# Mutating a nanobody against dTDP-4-dehydrorhamnose 3,5-epimerase

The binder covers a patch of strands and loops on dTDP-4-dehydrorhamnose 3,5-epimerase from Methanothermobacter. The strands contribute several hydrophobic side chains and arginines, while the loops mix acidic residues with aromatic and aliphatic ones.

Target sequence: MIKGWNLHSKQEDRLICVVGMVKLALYDYREDSPTYQVLNEIFMGEKCPCVVYIPPGIFHGTKNIGNKISVVIGMPSLLYDPENVDERRVNPLDNDIIPYNWNCRME

The binder is a 116-residue nanobody (VHH) that contacts this patch with all three of its binding loops, CDR1, CDR2 and CDR3.

Starting sequence: QVQLVESGGGLVQPRGSLRLSCAASGFDLFFYRMSWYRQAPGKEREMVSTIRHLSDKTNYSDSVKGRFTISRDNAKNTVYLHMNSLKPEDTAVYYCNAKSRYRSPWGQGTQVTVSS

Modelled complex:
Amino acid sequence: MIKGWNLHSKQEDRLICVVGMVKLALYDYREDSPTYQVLNEIFMGEKCPCVVYIPPGIFHGTKNIGNKISVVIGMPSLLYDPENVDERRVNPLDNDIIPYNWNCRME
Amino acid sequence: QVQLVESGGGLVQPRGSLRLSCAASGFDLFFYRMSWYRQAPGKEREMVSTIRHLSDKTNYSDSVKGRFTISRDNAKNTVYLHMNSLKPEDTAVYYCNAKSRYRSPWGQGTQVTVSS
């Protein structure tokens, strides 16, 4: 299962995978960043726990890479405001922004 | 289906004002650098104004700076060009453009005519 791509324009987020194992993909969409349009992958789960800090302007998504359900917890830096929703999404399987194939096998 | 539709063009007197709209469908224009271009008869298409993705940072050609304002309404998925102090030399077909990694969709244009 693939969740994302998500992006926040104002808030920072922190992600941790507390059950199972996921691949976290990050794509820097900050035009003034020295790593603009750079893709990163981070593997995280209960056997390799880490908290990943995601600044505003970075696309992020997760794919379950284990054989069981995965649980990812997000800890955003701003209070939710339903009149000013800061989360935006791009289709992870069909978009013209992020050059990433979620279904690519590592073998 | 990805589409950009311009509207709001027309005939206007010198020193008049118009607001052009560019409605996007099939994608979220917030993720794209949105631009207005214009093309007068017999001339090359030229940049008028841009607004960066993920921000309100804008840029203008020297010929329109101080007179035109680009803005974006994310709730309506629409970008605007507010044109003030119009001159006969602003007469052109105005085009909206979205710039991304792979594609650069264009609208079909809207005519602006400033009477001499």

Residues are numbered sequentially along each chain, not by an antibody scheme. Every structure and outcome here is a computed prediction, not a laboratory measurement. Each step mutates the template, meaning the best binder so far, and is compared with it.

## 1. R52N + S100N

Binder Arg52 in CDR2 forms salt bridges with target Glu31 and Asp32, and binder Ser100 in CDR3 hydrogen-bonds to target Asp96. The paired change does not appreciably alter predicted affinity, so the template stays. The new Asn52 hydrogen-bonds to target Asp32, and the new Asn100 to the backbone of target Asp96. Neutral polar contacts appear to suffice here.

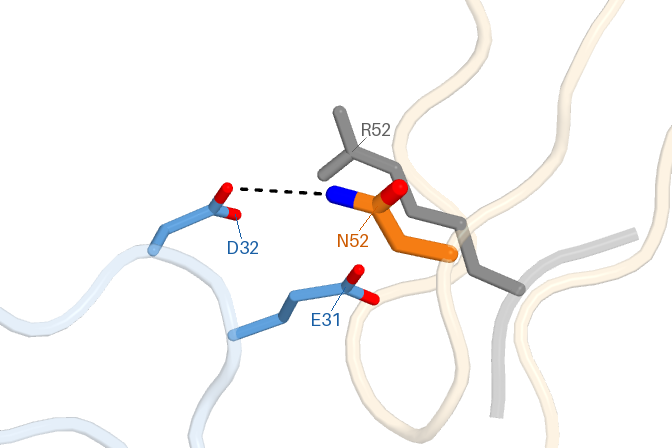
R52N beside target Glu31 and Asp32, with the old side chain gray, the new one orange and target residues blue. In every panel, a dashed line is a polar contact in that particular model; the text goes by what most predictions agree on, which may be fewer bonds.

## 2. R52Y + L54I

In CDR2, Arg52 pairs with target Glu31 and Asp32, while Leu54 rests against target Leu7 and Tyr29. Once both mutations are in the sequence, affinity is expected to be lower. The variant cannot be placed reliably on the target. A bulky ring or isoleucine's branch near the backbone may fit poorly, but their effects cannot be separated.

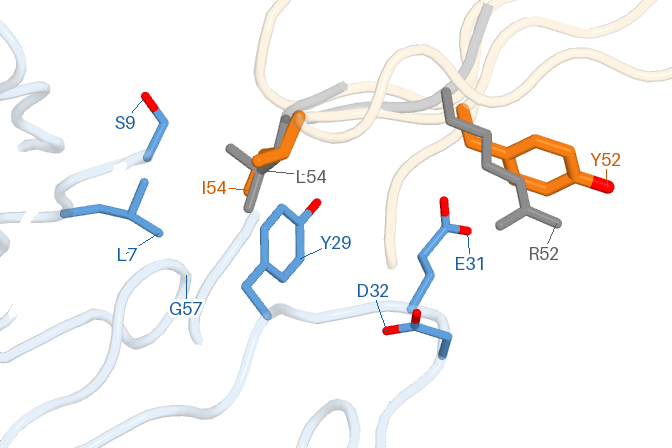
L54I and R52Y near target Leu7, Tyr29, Glu31 and Asp32.

## 3. F31E + Y32K + Y102P

Phe31 in CDR1 sits among target Leu7, Phe59, Arg88, Val90 and Ile97. Binder Tyr32 touches target Asp96 and Ile97, and binder Tyr102 lies against the same aspartate. With these mutations made, the modelled interaction is severely undermined. No dependable binding geometry emerges. Placing a charge in the largely hydrophobic pocket is a plausible cause, though proline could also distort CDR3.

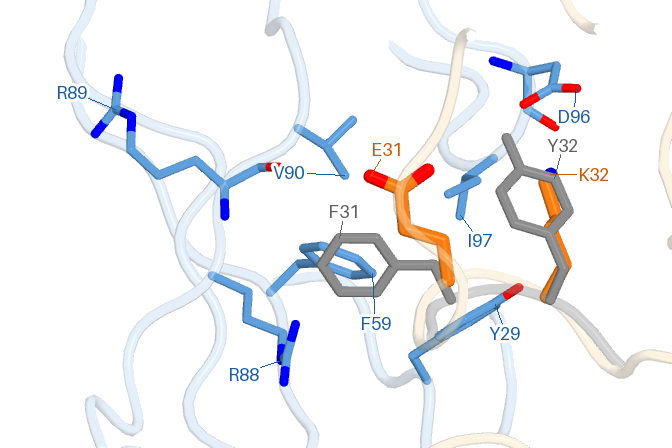
F31E and Y32K laid onto the template's pose, near target Phe59, Arg88, Asp96 and Ile97.

## 4. R52G

This mutation removes the CDR2 side chain that bridges target Glu31 and Asp32. The variant is predicted to bind about as effectively as the template and is not adopted. Glycine only grazes target Glu31, which gains a backbone hydrogen bond with binder His53. The salt bridges apparently add little net benefit, as is common where water competes for charged groups.

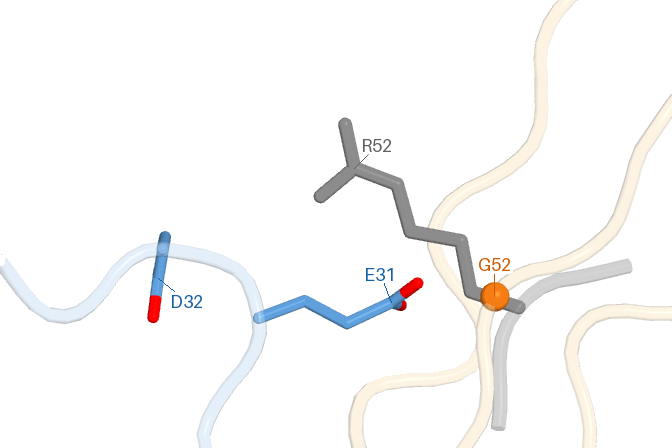
R52G beside target Glu31 and Asp32.

## 5. F30L + R52K + R103L

Phe30 in CDR1 lies against target Ser9 and Arg88. Binder Arg52 pairs with target Glu31 and Asp32, and Arg103 in CDR3 with target Asp96. Against the template, this combination likely loses on predicted binding. Its contacts are uncertain. Since position 52 tolerates even glycine, the lost ring at 30 or the leucine at 103 is the more likely cause.

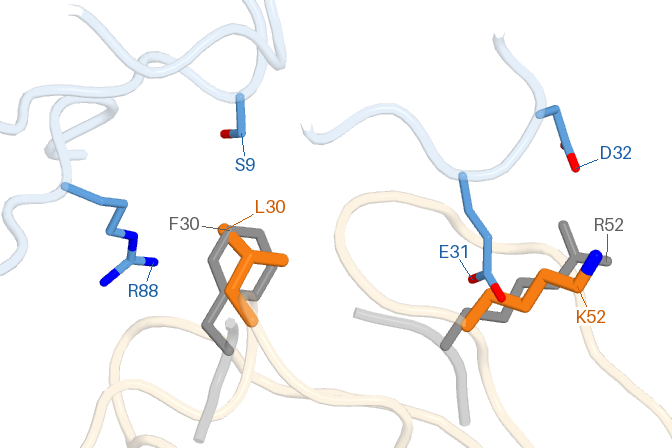
R52K and F30L near target Ser9, Glu31, Asp32 and Arg88.

## 6. F30Y + K57L

Binder Phe30 contacts target Ser9 and Arg88, and Lys57 in CDR2 forms a salt bridge with target Asp32. The computed outcome is a less stable complex, with no well-defined arrangement. Leucine cannot keep the salt bridge, and tyrosine's hydroxyl needs room and a polar partner, so either mutation could be responsible.

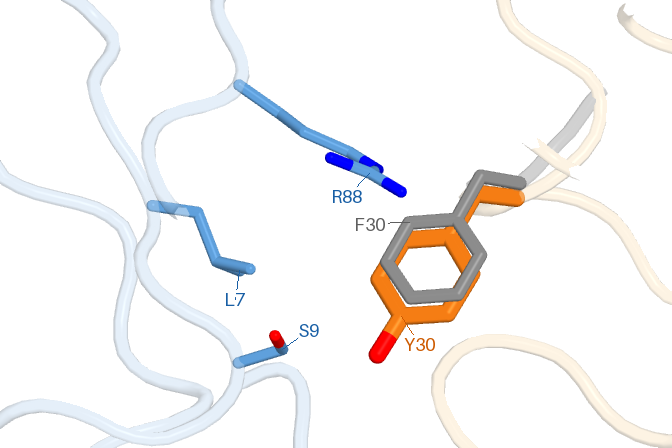
F30Y near target Leu7, Ser9 and Arg88.

## 7. F30W + R52K + R101F

All three binder loops change: Phe30 touches target Ser9 and Arg88, Arg52 target Glu31 and Asp32, and Arg101 target Pro99. Together the mutations decrease predicted affinity. The new interface is unresolved. Tryptophan may be too large for its site, or phenylalanine a poor substitute for the flexible, polar arginine.

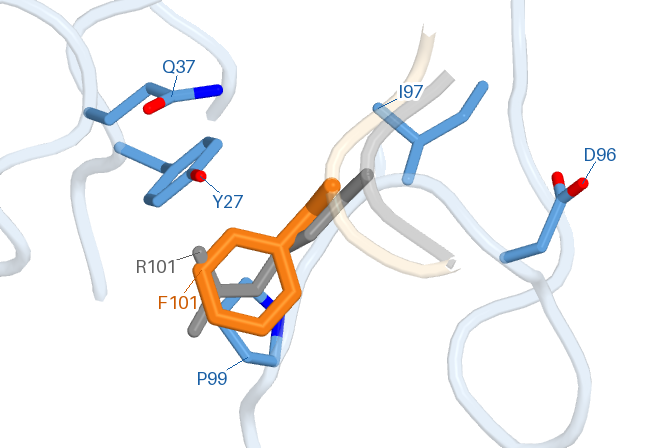
R101F near target Tyr27, Asp96, Ile97 and Pro99.

## 8. R101V

Arg101 in CDR3, which leans on target Pro99, now changes alone. With valine in the sequence, affinity is expected to be lower. No trustworthy contacts are available, but the loss belongs to this position. A short, branched side chain may fail to reach the surface that arginine covers.

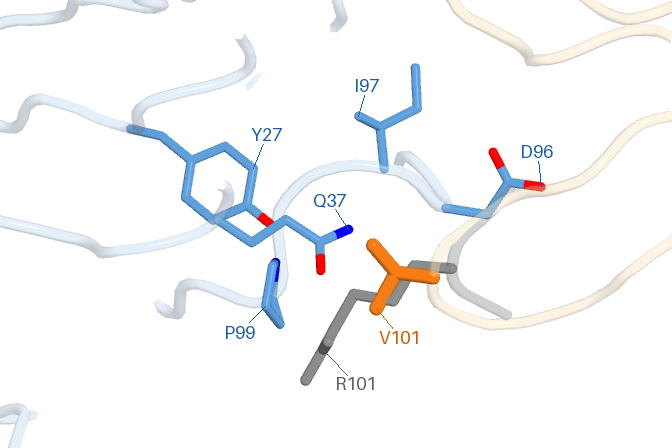
R101V near target Tyr27, Ile97 and Pro99.

## 9. F31Y + R52Y + L54R

Binder Phe31 fills the pocket around target Phe59, binder Leu54 covers target Leu7 and Tyr29, and binder Arg52 meets target Glu31 and Asp32. Once the mutations are made, the predicted interaction is greatly weakened, and the binder's placement is uncertain. A hydroxyl and a charge both arrive at hydrophobic contacts, where shedding their water is probably costly.

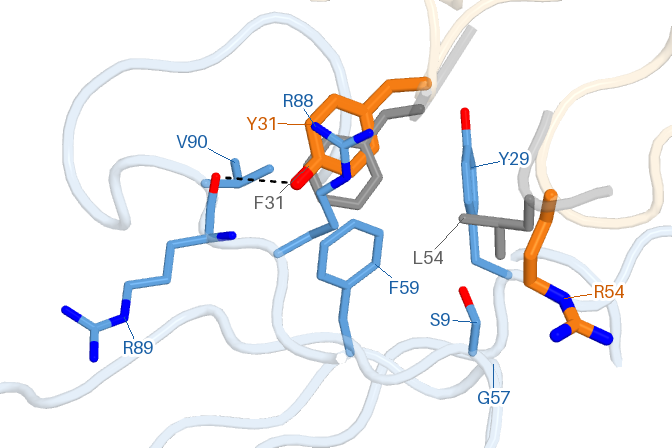
F31Y and L54R near target Tyr29, Phe59, Arg88 and Val90.

## 10. R52L

Leucine replaces the CDR2 arginine that pairs with target Glu31 and Asp32. The variant is modelled as a roughly equal binder, and the template is retained. Leucine still lies against target Glu31, and binder His53 gains hydrogen bonds to target Glu31 and Tyr36. These may offset the missing salt bridges and some lost contacts with target Ser9 and Asp96.

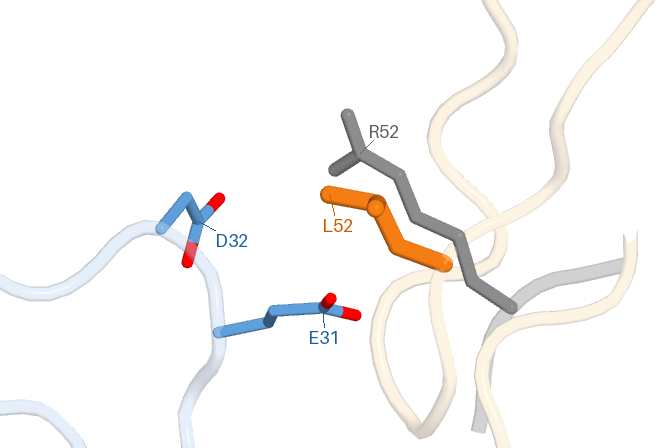
R52L beside target Glu31 and Asp32.

## 11. D28S + F31K + L54Y

Asp28 in CDR1 forms a salt bridge with target Arg88, while binder Phe31 and Leu54 share the hydrophobic surface around target Leu7. Against the template, the variant is predicted to lose heavily on binding. It finds no reliable position. Putting lysine near target Arg88 while removing that arginine's acidic partner could add repulsion to the loss of packing.

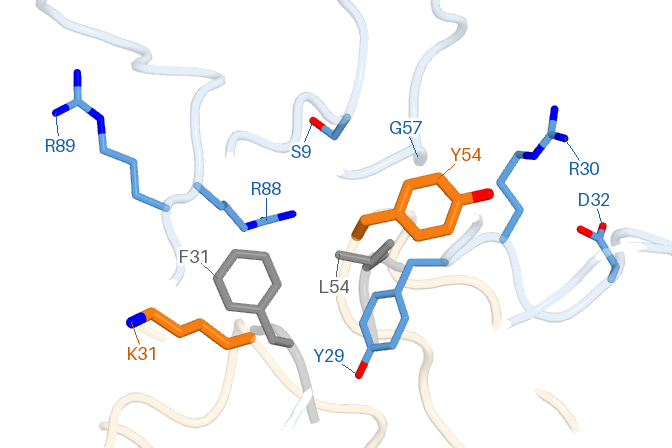
F31K and L54Y near target Ser9, Tyr29 and Arg88.

## 12. F31E + S100W + Y102R

Binder Phe31 occupies the hydrophobic pocket, and Ser100 and Tyr102 in CDR3 both contact target Asp96. The predicted outcome is a strongly destabilized complex whose contacts cannot be assigned. Every large loss so far includes a more polar residue at binder position 31, which implicates the pocket, although no step isolates that change.

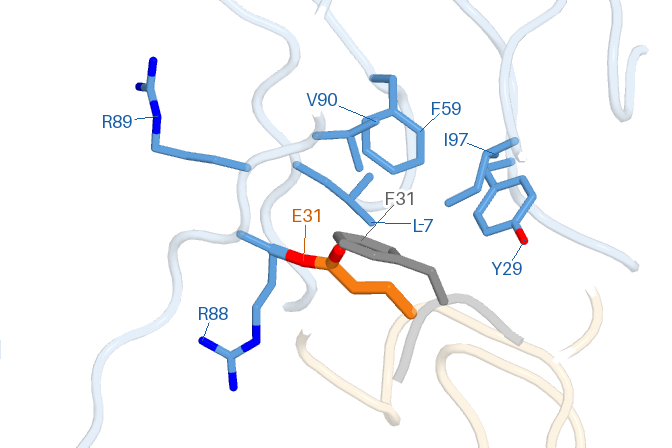
F31E among target Leu7, Phe59, Arg88, Val90 and Ile97.

## 13. Y102E

Tyr102 in CDR3 rests its side chain on target Asp96. The change to glutamate leaves predicted affinity about the same and is not carried forward. The glutamate makes no persistent contact with the target. This suggests that the ring contributes little and that the new charge can stay clear of the aspartate.

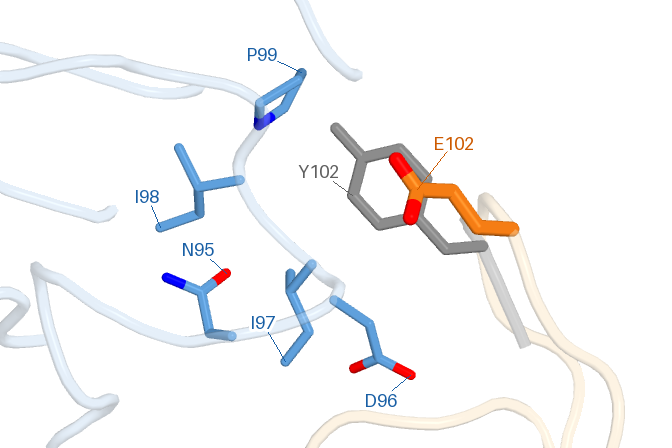
Y102E near target Asn95, Asp96 and Ile97.

## 14. H53F + L54W + K57T

Binder His53 hydrogen-bonds to the backbone of target Tyr29 and nestles among target Tyr29, Glu31 and Tyr36. Its CDR2 neighbours Leu54 and Lys57 touch target Leu7 and Tyr29, and target Asp32, respectively. With all three replaced, expected affinity is lower, and the binding mode is unclear. Lost polar bonds or crowding by tryptophan could account for this.

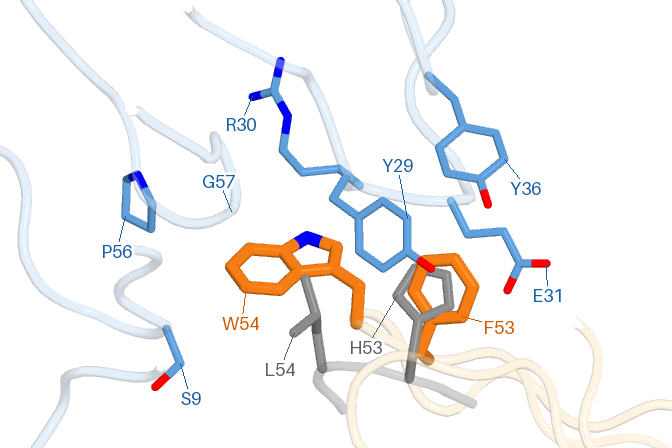
L54W and H53F near target Tyr29, Glu31 and Tyr36.

## 15. S100G

Ser100 in CDR3 gives up the hydroxyl that hydrogen-bonds to target Asp96. Once S100G is made, the modelled interaction is strengthened, and the variant becomes the template.

Glycine itself hardly meets target Asp96. That aspartate loses its contacts with binder Tyr32 and Arg103 but gains a backbone hydrogen bond with binder Tyr102. Elsewhere, binder Phe31 and His53 add interactions with target Tyr29 and Tyr36, respectively. Glycine may let CDR3 settle into a better fit.

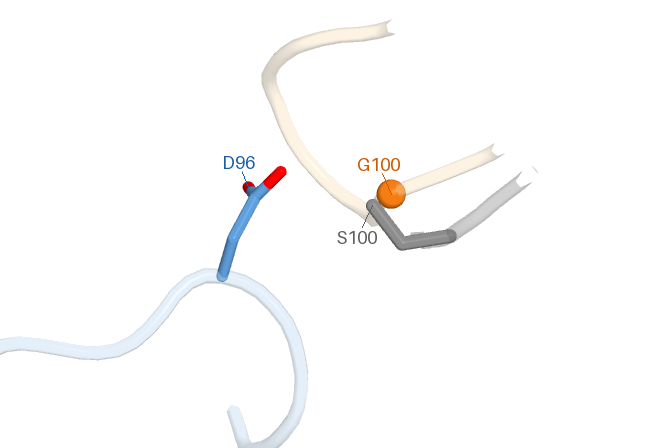
S100G beside target Asp96.

## 16. K57P

Lys57 in CDR2 still forms a salt bridge with target Asp32. The proline variant is predicted to be a weaker binder than the new template. Proline has no lasting contact with the target. The lost charge pair is a likely reason, although proline may also strain the backbone.

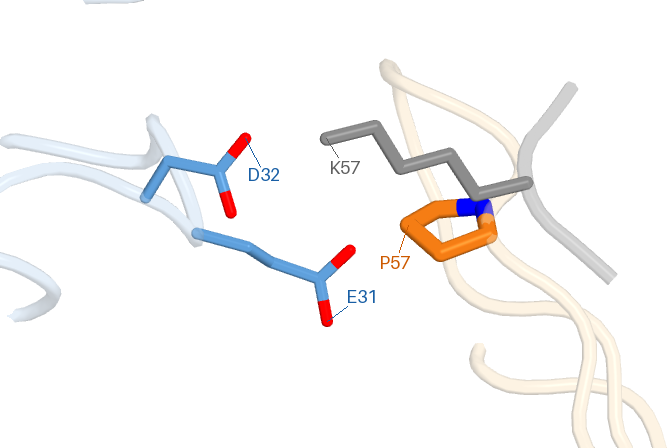
K57P near target Glu31 and Asp32.

## 17. F31L + G100R

Binder Phe31 contacts target Leu7, Tyr29, Phe59, Arg88, Val90 and Ile97, whereas binder Gly100 only brushes target Asp96. Against the template, the pair wins on predicted binding by a large margin, and both mutations are carried forward.

The new Leu31 keeps the backbone hydrogen bond to target Tyr29 and fits against target Phe59, Arg88 and Ile97. The new Arg100 forms a salt bridge with target Asp96, which regains its contacts with binder Tyr32 but loses backbone bonds to CDR3. Leucine plausibly preserves the pocket's hydrophobic character while arginine complements the acidic loop. Neither can be credited alone.

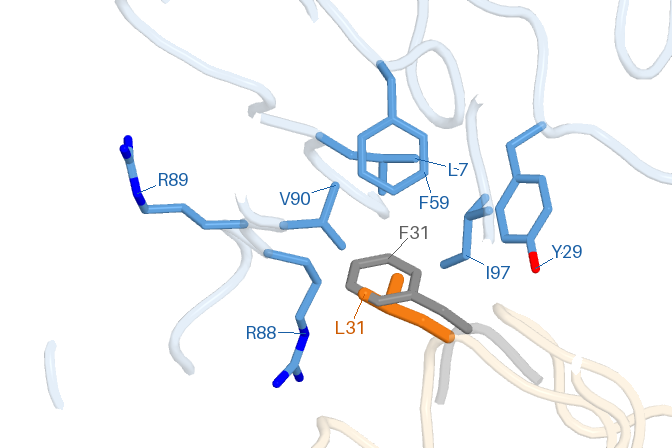
F31L among target Tyr29, Phe59, Arg88 and Ile97.

## 18. H53A + Y102L

Binder His53 sits among target Tyr29, Glu31 and Tyr36, and binder Tyr102 against target Asp96. The computed outcome is a destabilized complex, so the template stands.

Alanine makes only a backbone hydrogen bond to target Glu31, which loses its salt bridge with binder Arg52. Leucine still touches target Asp96. Given the tolerance at position 102 in step 13, losing histidine's packing and hydrogen bond is the more probable cause.

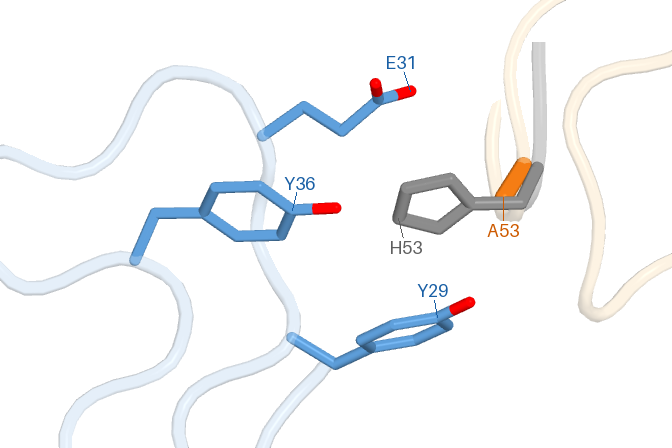
H53A near target Tyr29, Glu31 and Tyr36.

## 19. Y32F + R100G + R103S

Binder Tyr32 hydrogen-bonds to target Asp96 and lies against it and target Ile97. Binder Arg100 pairs with the same aspartate, while binder Arg103 has no stable partner on the target. The combined change increases predicted affinity and gives a new template.

The new Phe32 keeps the ring contacts, and glycine again scarcely reaches the target. Binder Ser103 bonds to target Asp96 through both backbone and side chain. Binder Arg101 gains backbone hydrogen bonds to that aspartate and a hydrogen bond to target Tyr27. This network may outweigh the lost salt bridge and hydroxyl bond, though the mutations' separate effects are unknown.

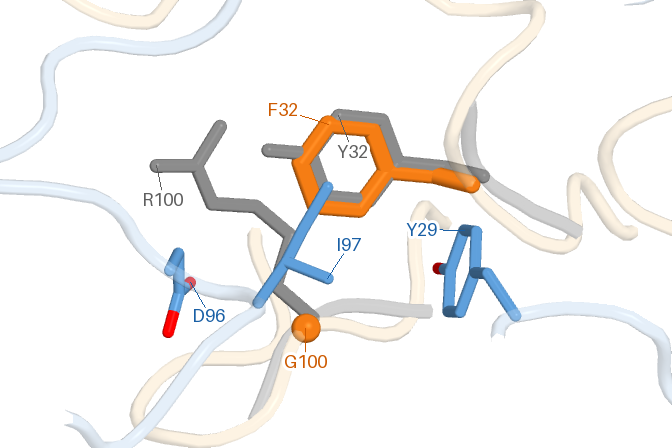
Y32F and R100G near target Tyr29, Asp96 and Ile97.

## The best design and what the predictions favor

The step 19 variant is the best overall, differing from the start by F31L + Y32F + S100G + R103S. It is predicted to bind far better than the starting design, and its interface is modelled with confidence.

Final sequence: QVQLVESGGGLVQPRGSLRLSCAASGFDLFLFRMSWYRQAPGKEREMVSTIRHLSDKTNYSDSVKGRFTISRDNAKNTVYLHMNSLKPEDTAVYYCNAKGRYSSPWGQGTQVTVSS

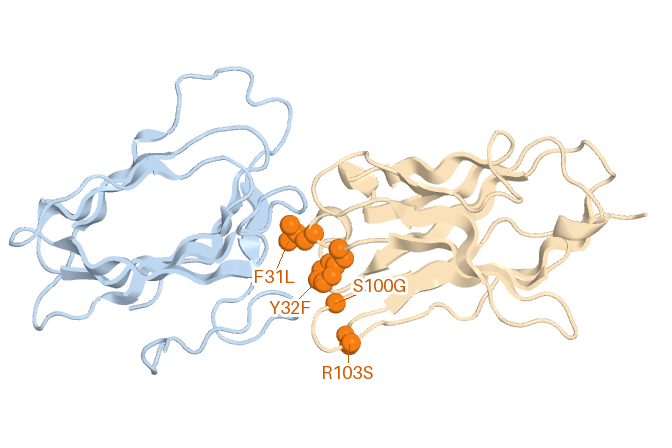
The final complex, with the target pale blue, the binder pale orange and side chains that differ from the start as orange spheres.

In CDR1, the predictions favor a nonpolar residue at position 31 against target Phe59, Arg88 and Ile97, with leucine in the best design. That design also has phenylalanines at binder positions 30 and 32, and keeps binder Asp28 opposite target Arg88.

In CDR2, they favor His53 for packing and hydrogen bonding at target Tyr29, Leu54 for hydrophobic contact, and Lys57 opposite target Asp32. Binder position 52 accepts asparagine, glycine or leucine, so a visible salt bridge is not necessarily an important one.

In CDR3, they favor keeping the long side chain of Arg101 and engaging target Asp96 through the loop's backbone, as seen with binder Gly100 and Ser103. The side chain at binder position 102 appears to matter less.

The predictions argue most directly against valine at binder position 101 and proline at 57. Evidence from combined mutations also disfavors replacing binder Phe30, His53 or Leu54, and the largest predicted losses all accompany a charged or hydroxyl-bearing side chain at binder position 31.